Mutating an antibody against a Paenibacillus LytTR-type protein

The target is an HTH LytTR-type domain-containing protein from Paenibacillus, possibly one domain of it: MLSLTVTEDENGAGIQPVSVDDILFLQTNMKALVEVHTREGKYYTVGPLRFWESAFAQGGFQFVRLDRGVLANLEQIKCINTTLKFAYFDYPVTNRTKYCMMSDGRYKAIMEELPADIPRIETILD

The starting binder is an antibody Fv: VH: QVQLVQSGAEVKKPGASVKVSCKGSGYNFADSYIHWVRQAPGQRLEWIGEISPKNGETKYNQKFKGRVTLTVDISASTAYMELSSLRSEDTAVYYCARVNRLRYLSLRNAIWGQGTLVTVSS VL: DVVMTQSPLSLPVTPGEPASISCRSSQSVVTSLGFTRLNWYLQKPGQSPQLLIYGFRRLASGVPDRFSGSGSGTDFTLKISRVEAEDVGVYYCMQRLKSQWTFGQGTKVEIK

Backbone model:
């Protein structure tokens, strides 16, 4: 089992391992750190995101760029909003469900890889 | 727990048909893809096709298209593979395999049936 | 049509020694997103196939870490760092870039 070393905050507190299989997505932030999102919380590591993209691909993990600042674990996507082009990481979707936006170009490629019958929604509740 | 139990061994004459069943339990049958694979004695594994229980859609290995029919009975949680116009070359162990729809990208959660020997002899 | 070619087809081993199996595809098995659709299976005598490795190098659940996969594009290798008696059987690589699954010829591993 492969793990990524992360911290609980941007200042380095709470250094700990996170299993790569538990990662939903990585996201850059304004402080040039990489946020590591899991179902348990949000953690921090260092970039750049292109390093993690390459490392995960060479490790046989299925992470995909959703846009410039987001690298998502394709196997963790559970539901798609087809109108807004959102990838949700849980199903059924609630107002607490983590999600990422997909660019138009990435949306087409990702939909070709996902099951044809992945849960889909066309609107989101306010 | 998820299990696939296949029907028993069959002996058939050339020109006949055979229908192998694959009964699933321990999971929502409609949330699966069902694949069929065969293995003749001493030969490699050979993919026959897949069926989606949700909508009945099938995909076949072109080698078998026209002789093979995949069907499902959702209420019985059972998939079927029917092979017609049997020849001695169709003697093989036939396997069903279930793949969870959410994990079909890797096939890492696939569950295989125990296999069904079909013997075609004059 | 994709052709999968394994080498060797027969591999007698002494317990405790390493083993290596090669698999070559006639075409790249990498998707447009860069995912490699190459799996390894073990079929023990009298059993149905069991998944060992998916995505060319990821160990399936419960598979011991003496197994490893490597490769890229069209050339792939399965290694066993120390063969144990329970590792005997026929090893298959399989590609699934598109809908159709294509298996290699198999490599029979046995204790000599």
């Amino acid at each position: 089992m492969l793990s990524l070393t992360v911290t609980e905050d941007e200042n380095g507190a709470g250094i700990q391992p996170v299993s790569v299989d538990d990662i939903l997505f990585l996201q850059t932030n304004m402080k040039a750190l990489v946020e590591v999102h899991t179902r348990e919380g949000k953690y921090y590591t260092v970039g750049p995101l292109r390093f993690w993209e390459s490392a995960f691909a060479q490790g046989g993990f299925q992470f995909v760029r959703l846009d410039r600042g987001v690298l998502a674990n394709l196997e963790q996507i559970k539901c798609i909003n087809t109108t807004l082009k959102f990838a949700y990481f849980d199903y059924p979707v609630t107002n607490r469900t983590k999600y990422c936006m997909m660019s138009d170009g990435r949306y087409k490629a990702i939909m070709e890889e996902l099951p044809a019958d992945i849960p889909r929604i066309e609107t989101i509740l306010d | 727990q998820v299990q696939l139990v296949q029907s028993g061994a069959e002996v058939k004459k050339p020109g006949a048909s055979v229908k192998v069943s694959c009964k699933g339990s321990g999971y929502n049958f409609a949330d699966s893809y069902i694949h069929w694979v065969r293995q003749a004695p001493g030969q490699r594994l050979e993919w026959i096709g897949e069926i989606s229980p949700k909508n009945g859609e099938t995909k076949y290995n072109q080698k078998f298209k026209g002789r093979v029919t995949l069907t499902v009975d959702i209420s019985a949680s059972t998939a079927y593979m029917e092979l017609s116009s049997l020849r001695s070359e169709d003697t093989a162990v036939y396997y069903c395999a279930r793949v969870n729809r959410l994990r079909y990208l890797s096939l890492r959660n696939a569950i295989w049936g125990q296999g069904t020997l079909v013997t075609v002899s004059s | 049509d994709v052709v999968m070619t394994q080498s060797p087809l027969s591999l007698p081993v002494t317990p405790g020694e390493p083993a290596s199996i090669s698999c070559r595809s006639s075409q790249s098995v990498v998707t447009s997103l860069g995912f490699t659709r190459l799996n390894w299976y073990l079929q023990k005598p009298g059993q149905s196939p069991q998944l060992l490795i998916y995505g060319f190098r990821r160990l399936a659940s419960g598979v011991p870490d003496r197994f490893s996969g490597s490769g890229s594009g069209t050339d792939f290798t399965l290694k066993i760092s120390r063969v144990e008696a329970e590792d005997v059987g026929v090893y298959y690589c399989m590609q699934r870039l598109k809908s159709q699954w294509t298996f290699g010829q198999g490599t029979k591993v046995e204790i000599k």

H: and L: mark the binder's heavy and light chains, target residues have no prefix, and numbering runs sequentially along each chain. The heavy-chain loops face Leu74, Glu75 and the stretch from Glu113 to Asp117. The light-chain loops cover Gln58 to Val64 and the helix carrying Ala109, Ile110 and Glu113.

All structures and outcomes here are computed, with no experimental confirmation. Each candidate is made from, and compared with, the best design so far: the incumbent.

What happens with phenylalanine in place of H:Tyr33 and isoleucine in place of L:Leu33? The tyrosine grazes Pro115 to Asp117, while the leucine nestles among Val64, Ala109, Ile110 and Glu113.

Prediction: The candidate comes out behind, with no reliable pose. Either the missing hydroxyl or isoleucine's different branching could matter.

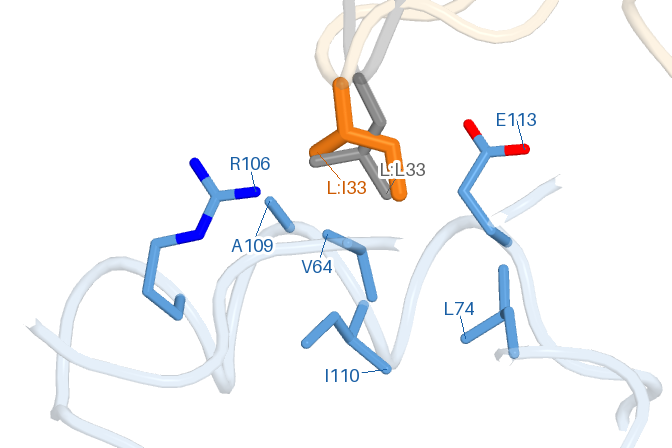
Isoleucine (orange) in place of L:Leu33 (gray), with target residues including Val64, Ile110 and Glu113 in blue. Dashes in these pictures mark polar contacts in a single prediction; the text goes by what most predictions agree on, which may be fewer bonds.

What about leucine in place of H:Tyr104 and glutamine in place of L:Arg57? The tyrosine hydrogen-bonds to the Glu113 and Leu114 backbone, and the arginine to that of Gln58.

Prediction: The modelled interaction gets much weaker, and the binder cannot be placed with confidence. Losing those backbone bonds is a possible cause.

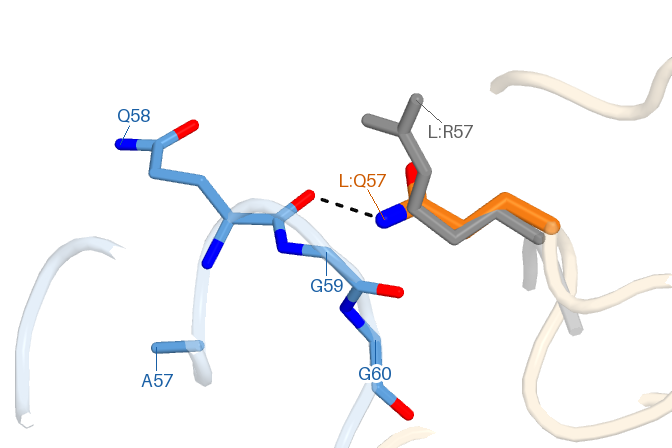
Glutamine in place of L:Arg57, beside Gln58, Gly59 and Gly60.

How does lysine in place of H:Leu105 fare alongside phenylalanine in place of L:Arg57? The leucine rests on Leu74 and Glu75, and the arginine lies along Gln58 to Gly60.

Prediction: Computed binding is sharply reduced, leaving no trustworthy pose. Lysine's charge may sit poorly on Leu74, and phenylalanine cannot supply arginine's hydrogen bond.

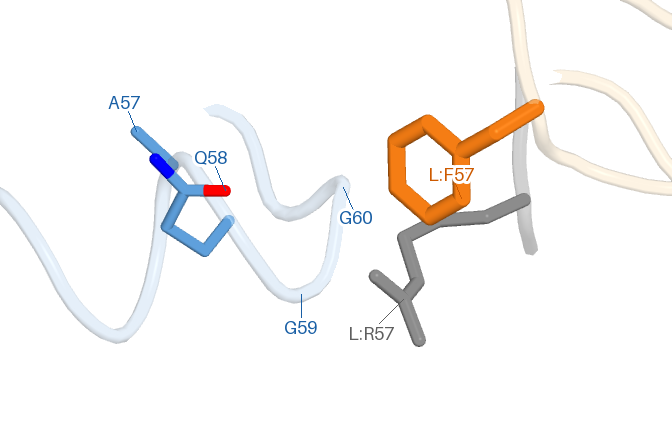
Phenylalanine in place of L:Arg57, near Ala57 to Gly60.

What follows from aspartate in place of H:Lys54 and tyrosine in place of H:Ser106? The lysine brushes Asp117, and the serine hydrogen-bonds to Glu75.

Prediction: The pair is predicted to be damaging. The pose is uncertain, so repulsion from Asp117 and crowding at Glu75 are only guesses.

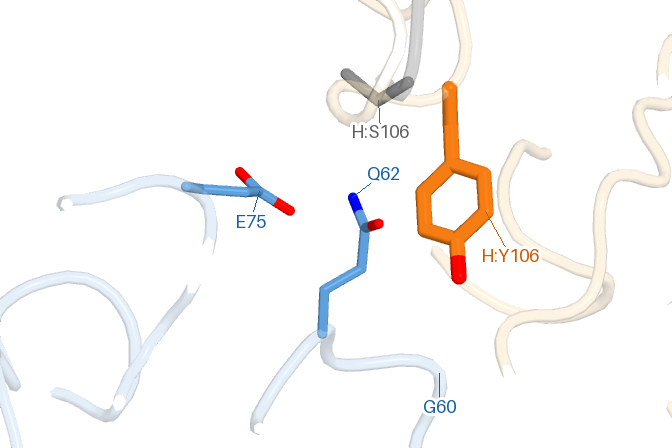
Tyrosine in place of H:Ser106, with Gly60, Gln62 and Glu75.

What about isoleucine in place of H:Tyr104 and tyrosine in place of H:Arg108? The old tyrosine touches Glu113 to Pro115, and the arginine forms a salt bridge with Glu75.

Prediction: Modelled binding is essentially unchanged, and the incumbent stays. Isoleucine still meets Pro115, the new tyrosine makes no lasting contact, and H:Ser106 settles against Glu75. The lost polar bonds seem dispensable, which casts suspicion on L:Arg57's replacement in the second candidate.

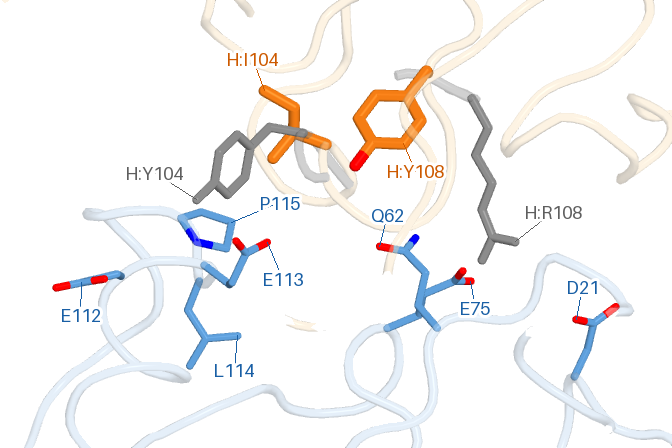
Isoleucine in place of H:Tyr104 and tyrosine in place of H:Arg108, with Glu75 and Pro115.

What comes of glutamine in place of H:Asn55 and tryptophan in place of H:Leu102? Neither old residue touches the target consistently.

Prediction: Computed binding is greatly improved, making this the incumbent. Glutamine reaches Asp117, while tryptophan lies against Lys78, Tyr91, Ile118 and Pro119 and hydrogen-bonds to the Lys78 backbone. The larger side chains probably span gaps, with the indole burying nonpolar surface, though their contributions cannot be separated.

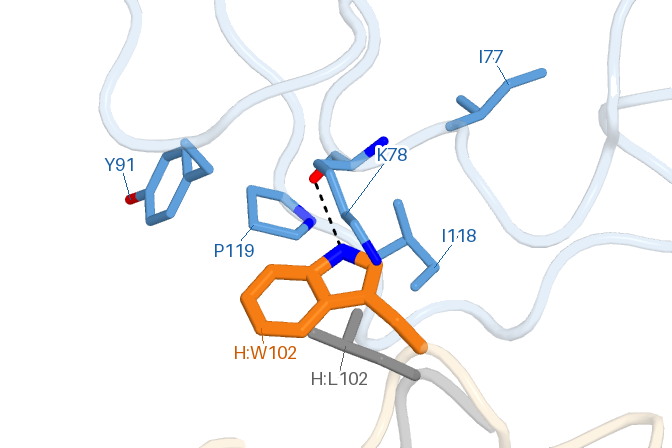
Tryptophan in place of H:Leu102, among Lys78, Tyr91, Ile118 and Pro119.

How about glutamate in place of H:Ser52 and histidine in place of H:Gln55? Both old residues meet Asp117, the serine through a hydrogen bond.

Prediction: The modelled interaction gets weaker. Glutamate brings a negative charge close to Asp117, a likely source of repulsion. Histidine hardly reaches that residue, and H:Trp102 loses Tyr91 and Ile118.

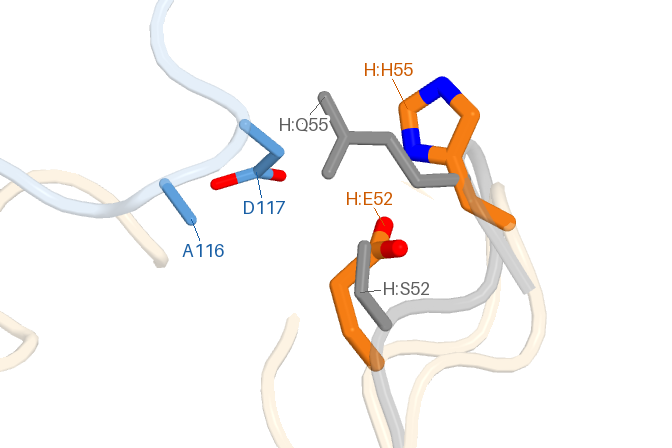
Glutamate in place of H:Ser52 and histidine in place of H:Gln55, beside Ala116 and Asp117.

What does tyrosine in place of H:Gln55 do alone? The glutamine leans on Asp117.

Prediction: The candidate comes out behind. Tyrosine keeps that contact, but H:Arg101 stops resting on Asp117, and H:Trp102 loses Ile118 and its backbone bond. The bulky ring may unsettle its neighbours.

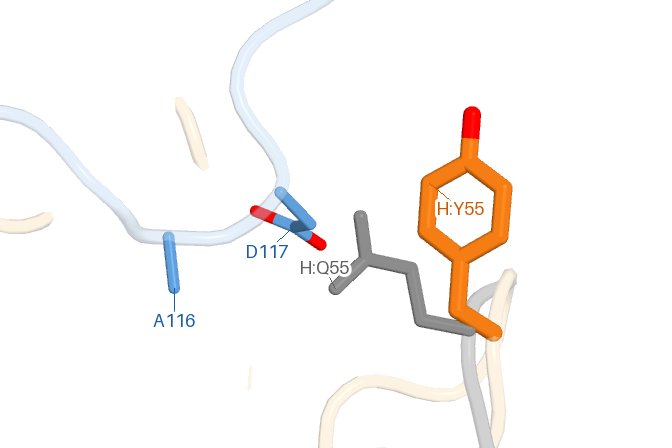
Tyrosine in place of H:Gln55, next to Ala116 and Asp117.

And asparagine in place of L:Phe35? The ring sits against Gln62, Phe63 and Leu74.

Prediction: The modelled interaction gets stronger, and the mutation is carried forward. Asparagine stays against Gln62 and hydrogen-bonds to the Phe63 backbone. Satisfying that backbone group plausibly outweighs the losses, which include two contacts made by H:Trp102.

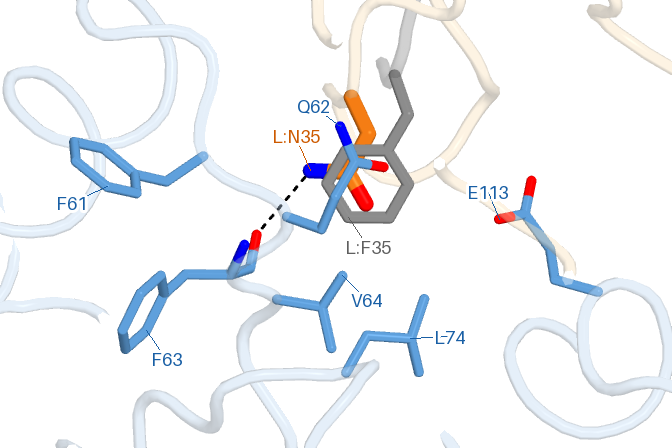
Asparagine in place of L:Phe35, with Gln62, Phe63 and Leu74.

What happens with tryptophan in place of H:Leu105 and proline in place of H:Leu107? The first leucine touches Leu74, and the second has no regular partner.

Prediction: The pair is predicted to be tolerated, and the incumbent remains. Tryptophan engages Gln62, Glu75 and the Glu113 backbone, but H:Arg108 loses its salt bridge to Glu75. Gains and losses may cancel.

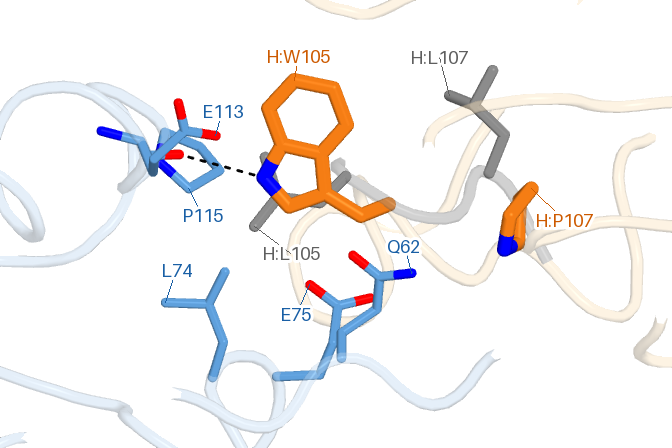
Tryptophan in place of H:Leu105 and proline in place of H:Leu107, with Gln62, Glu75 and Glu113.

What about phenylalanine in place of both L:Leu33 and L:Asn35, plus tyrosine in place of L:Arg37? The leucine sits between Val64 and the helix, the asparagine bonds to the Phe63 backbone, and the arginine links Gln62 and Glu113.

Prediction: Computed binding is reduced. The phenylalanines touch more residues and tyrosine hydrogen-bonds to Glu113, but the Phe63 bond and the Glu113 salt bridge disappear. Undoing the favoured asparagine probably explains some of the drop.

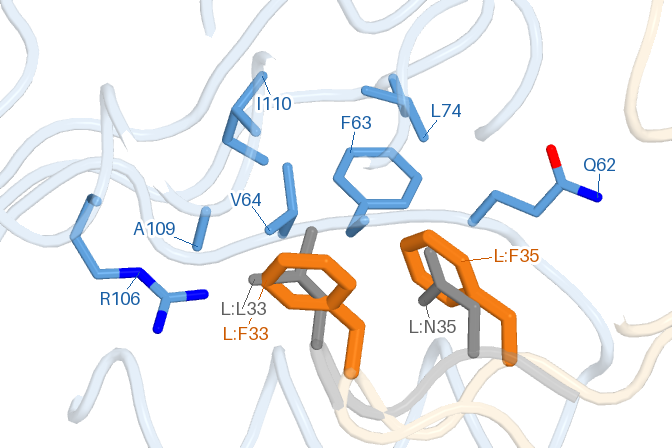
Phenylalanine in place of L:Leu33 and L:Asn35, around Phe63, Val64 and Ile110.

What results from arginine in place of H:Trp102, lysine in place of H:Arg108 and alanine in place of L:Arg57? The tryptophan covers Lys78, Ile118 and Pro119, H:Arg108 pairs with Asp21 and Glu75, and L:Arg57 holds the Gln58 backbone.

Prediction: This candidate falls far behind. All three new side chains make faint contact at most. The loss of both packing and polar bonds is the likely cause, with no single mutation clearly responsible.

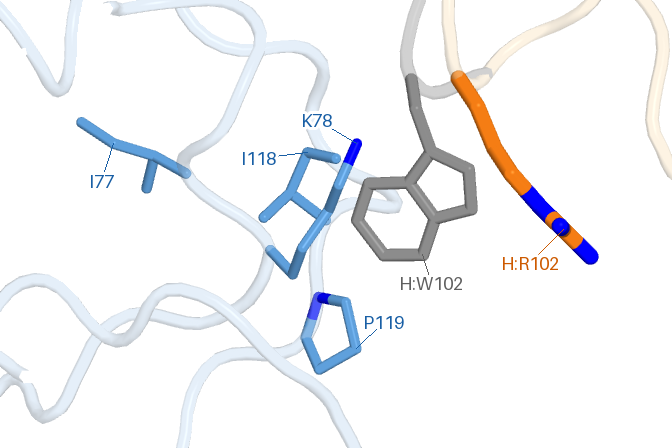
Arginine in place of H:Trp102, near Lys78, Ile118 and Pro119.

How do threonine in place of H:Ser32 and glutamine in place of L:Thr36 fare? The old residues skim Asp117 and Gln62, respectively.

Prediction: The pair is predicted to be highly damaging. Threonine has no stable contact, glutamine still skims Gln62, and L:Arg58 trades a Gly59 backbone bond for a salt bridge with Asp21. These shifts do not explain so large a drop.

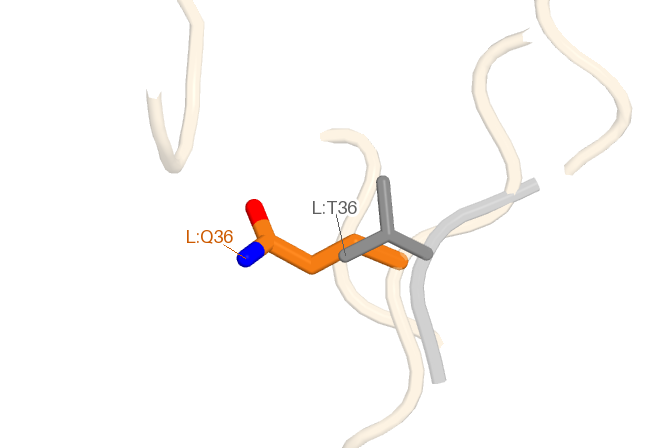
Glutamine in place of L:Thr36, with no target residue near enough to draw.

What about phenylalanine in place of L:Tyr54 and leucine in place of L:Phe56? The framework tyrosine just reaches Asp21, and L:Phe56 lies on Gln58 and Gly60.

Prediction: The modelled interaction gets far weaker. Neither replacement keeps hold of the target, and L:Asn35 loses its backbone bond. A flat ring may suit the exposed backbone at Gly60 better than branched leucine does.

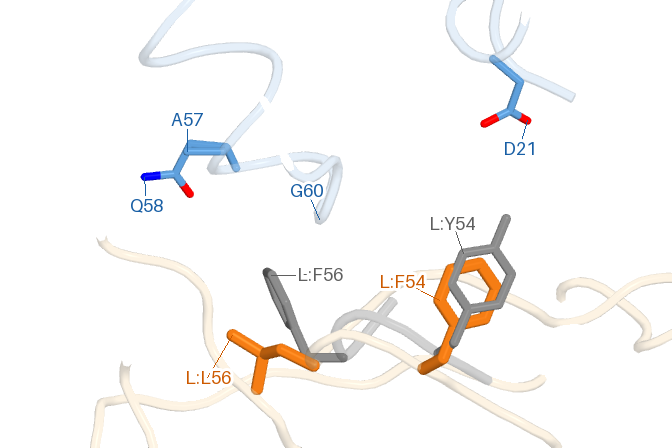
Phenylalanine in place of L:Tyr54 and leucine in place of L:Phe56, with Asp21, Gln58 and Gly60.

What does histidine in place of L:Phe56 do at that same patch of Gln58 and Gly60?

Prediction: Computed binding is greatly reduced. Histidine keeps Gln58 but loses Gly60, and L:Arg58 drops its bond to Gly59. Flatness alone seems insufficient, so phenylalanine's size and nonpolar face probably matter too.

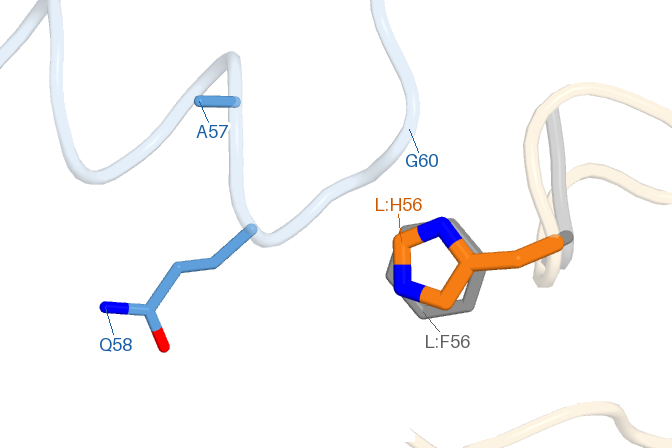
Histidine in place of L:Phe56, beside Ala57, Gln58 and Gly60.

What happens with aspartate in place of both H:Ser32 and L:Asn35? The serine grazes Asp117, and the asparagine meets Gln62 and the Phe63 backbone.

Prediction: The candidate comes out far behind, without a dependable pose. Aspartate lacks asparagine's hydrogen-bond donor, and added negative charge may be unwelcome at this acidic site.

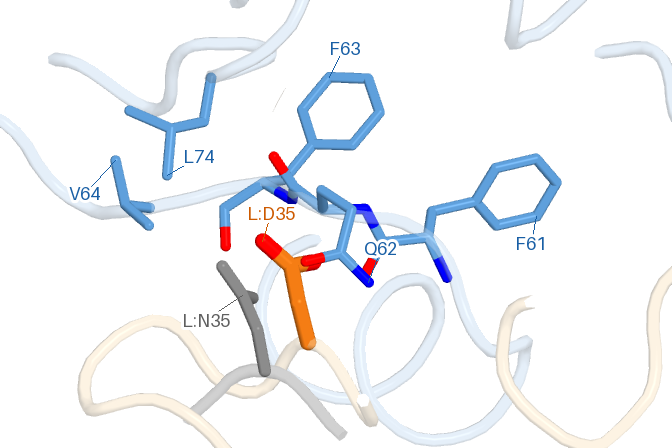
Aspartate in place of L:Asn35, laid onto the incumbent's pose beside Gln62 and Phe63.

What about asparagine in place of H:Ser32, methionine in place of H:Arg101 and phenylalanine in place of L:Arg37? The serine brushes Asp117, H:Arg101 touches Pro119 and bonds to the Asp117 backbone, and L:Arg37 links Gln62 and Glu113.

Prediction: The combination is predicted to be advantageous and becomes the incumbent. Methionine lies against Asp117 and Ile118, phenylalanine rests on Gln62, and H:Asn32 has no persistent contact. New hydrogen bonds join H:Tyr33 to the Asp117 backbone and L:Asn35 to Gln62. Together these may more than repay the arginines' lost bonds, though no one mutation can take the credit.

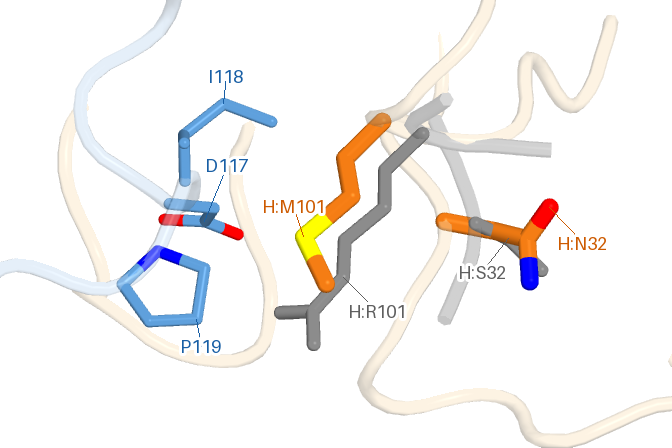
Methionine in place of H:Arg101 and asparagine in place of H:Ser32, with Asp117, Ile118 and Pro119.

That candidate is the best overall, far ahead of the start in the prediction and with a confidently modelled interface. It carries H:Asn32, H:Gln55, H:Met101, H:Trp102, L:Asn35 and L:Phe37.

Its sequence is: VH: QVQLVQSGAEVKKPGASVKVSCKGSGYNFADNYIHWVRQAPGQRLEWIGEISPKQGETKYNQKFKGRVTLTVDISASTAYMELSSLRSEDTAVYYCARVNMWRYLSLRNAIWGQGTLVTVSS VL: DVVMTQSPLSLPVTPGEPASISCRSSQSVVTSLGNTFLNWYLQKPGQSPQLLIYGFRRLASGVPDRFSGSGSGTDFTLKISRVEAEDVGVYYCMQRLKSQWTFGQGTKVEIK

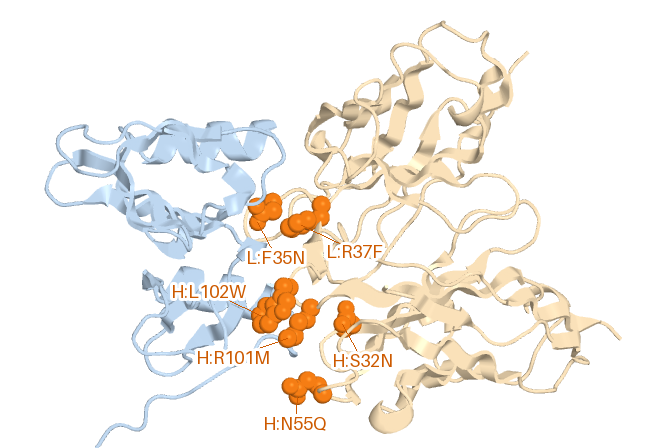
The final complex, with the target pale blue, the binder pale orange and side chains that differ from the start as orange spheres.

On the heavy chain, the predictions favor large, mostly nonpolar side chains by Ile118, supplied by H:Trp102 and H:Met101, although each arrives with other mutations. Around Asp117 they favor the neutral polar groups of H:Tyr33, H:Ser52 and H:Gln55, while small, polar H:Ser106 bonds to Glu75. Positions H:104 and H:105 appear able to accept some other hydrophobic residues.

On the light chain, single mutations support an amide at L:35 for the Phe63 backbone and phenylalanine at L:56 over Gly60. The best design also has leucine at L:33 against Val64 and the helix, phenylalanine at L:37 on Gln62, and arginine at L:57 beside Gly59. Every candidate replacing that arginine falls far behind, though always with other mutations present.

The predictions argue against acidic residues near Asp117, rings at H:55 and smaller side chains at L:56. They also caution against judging by contacts alone, since some salt bridges prove expendable while mutating a lightly engaged pair can cost a great deal.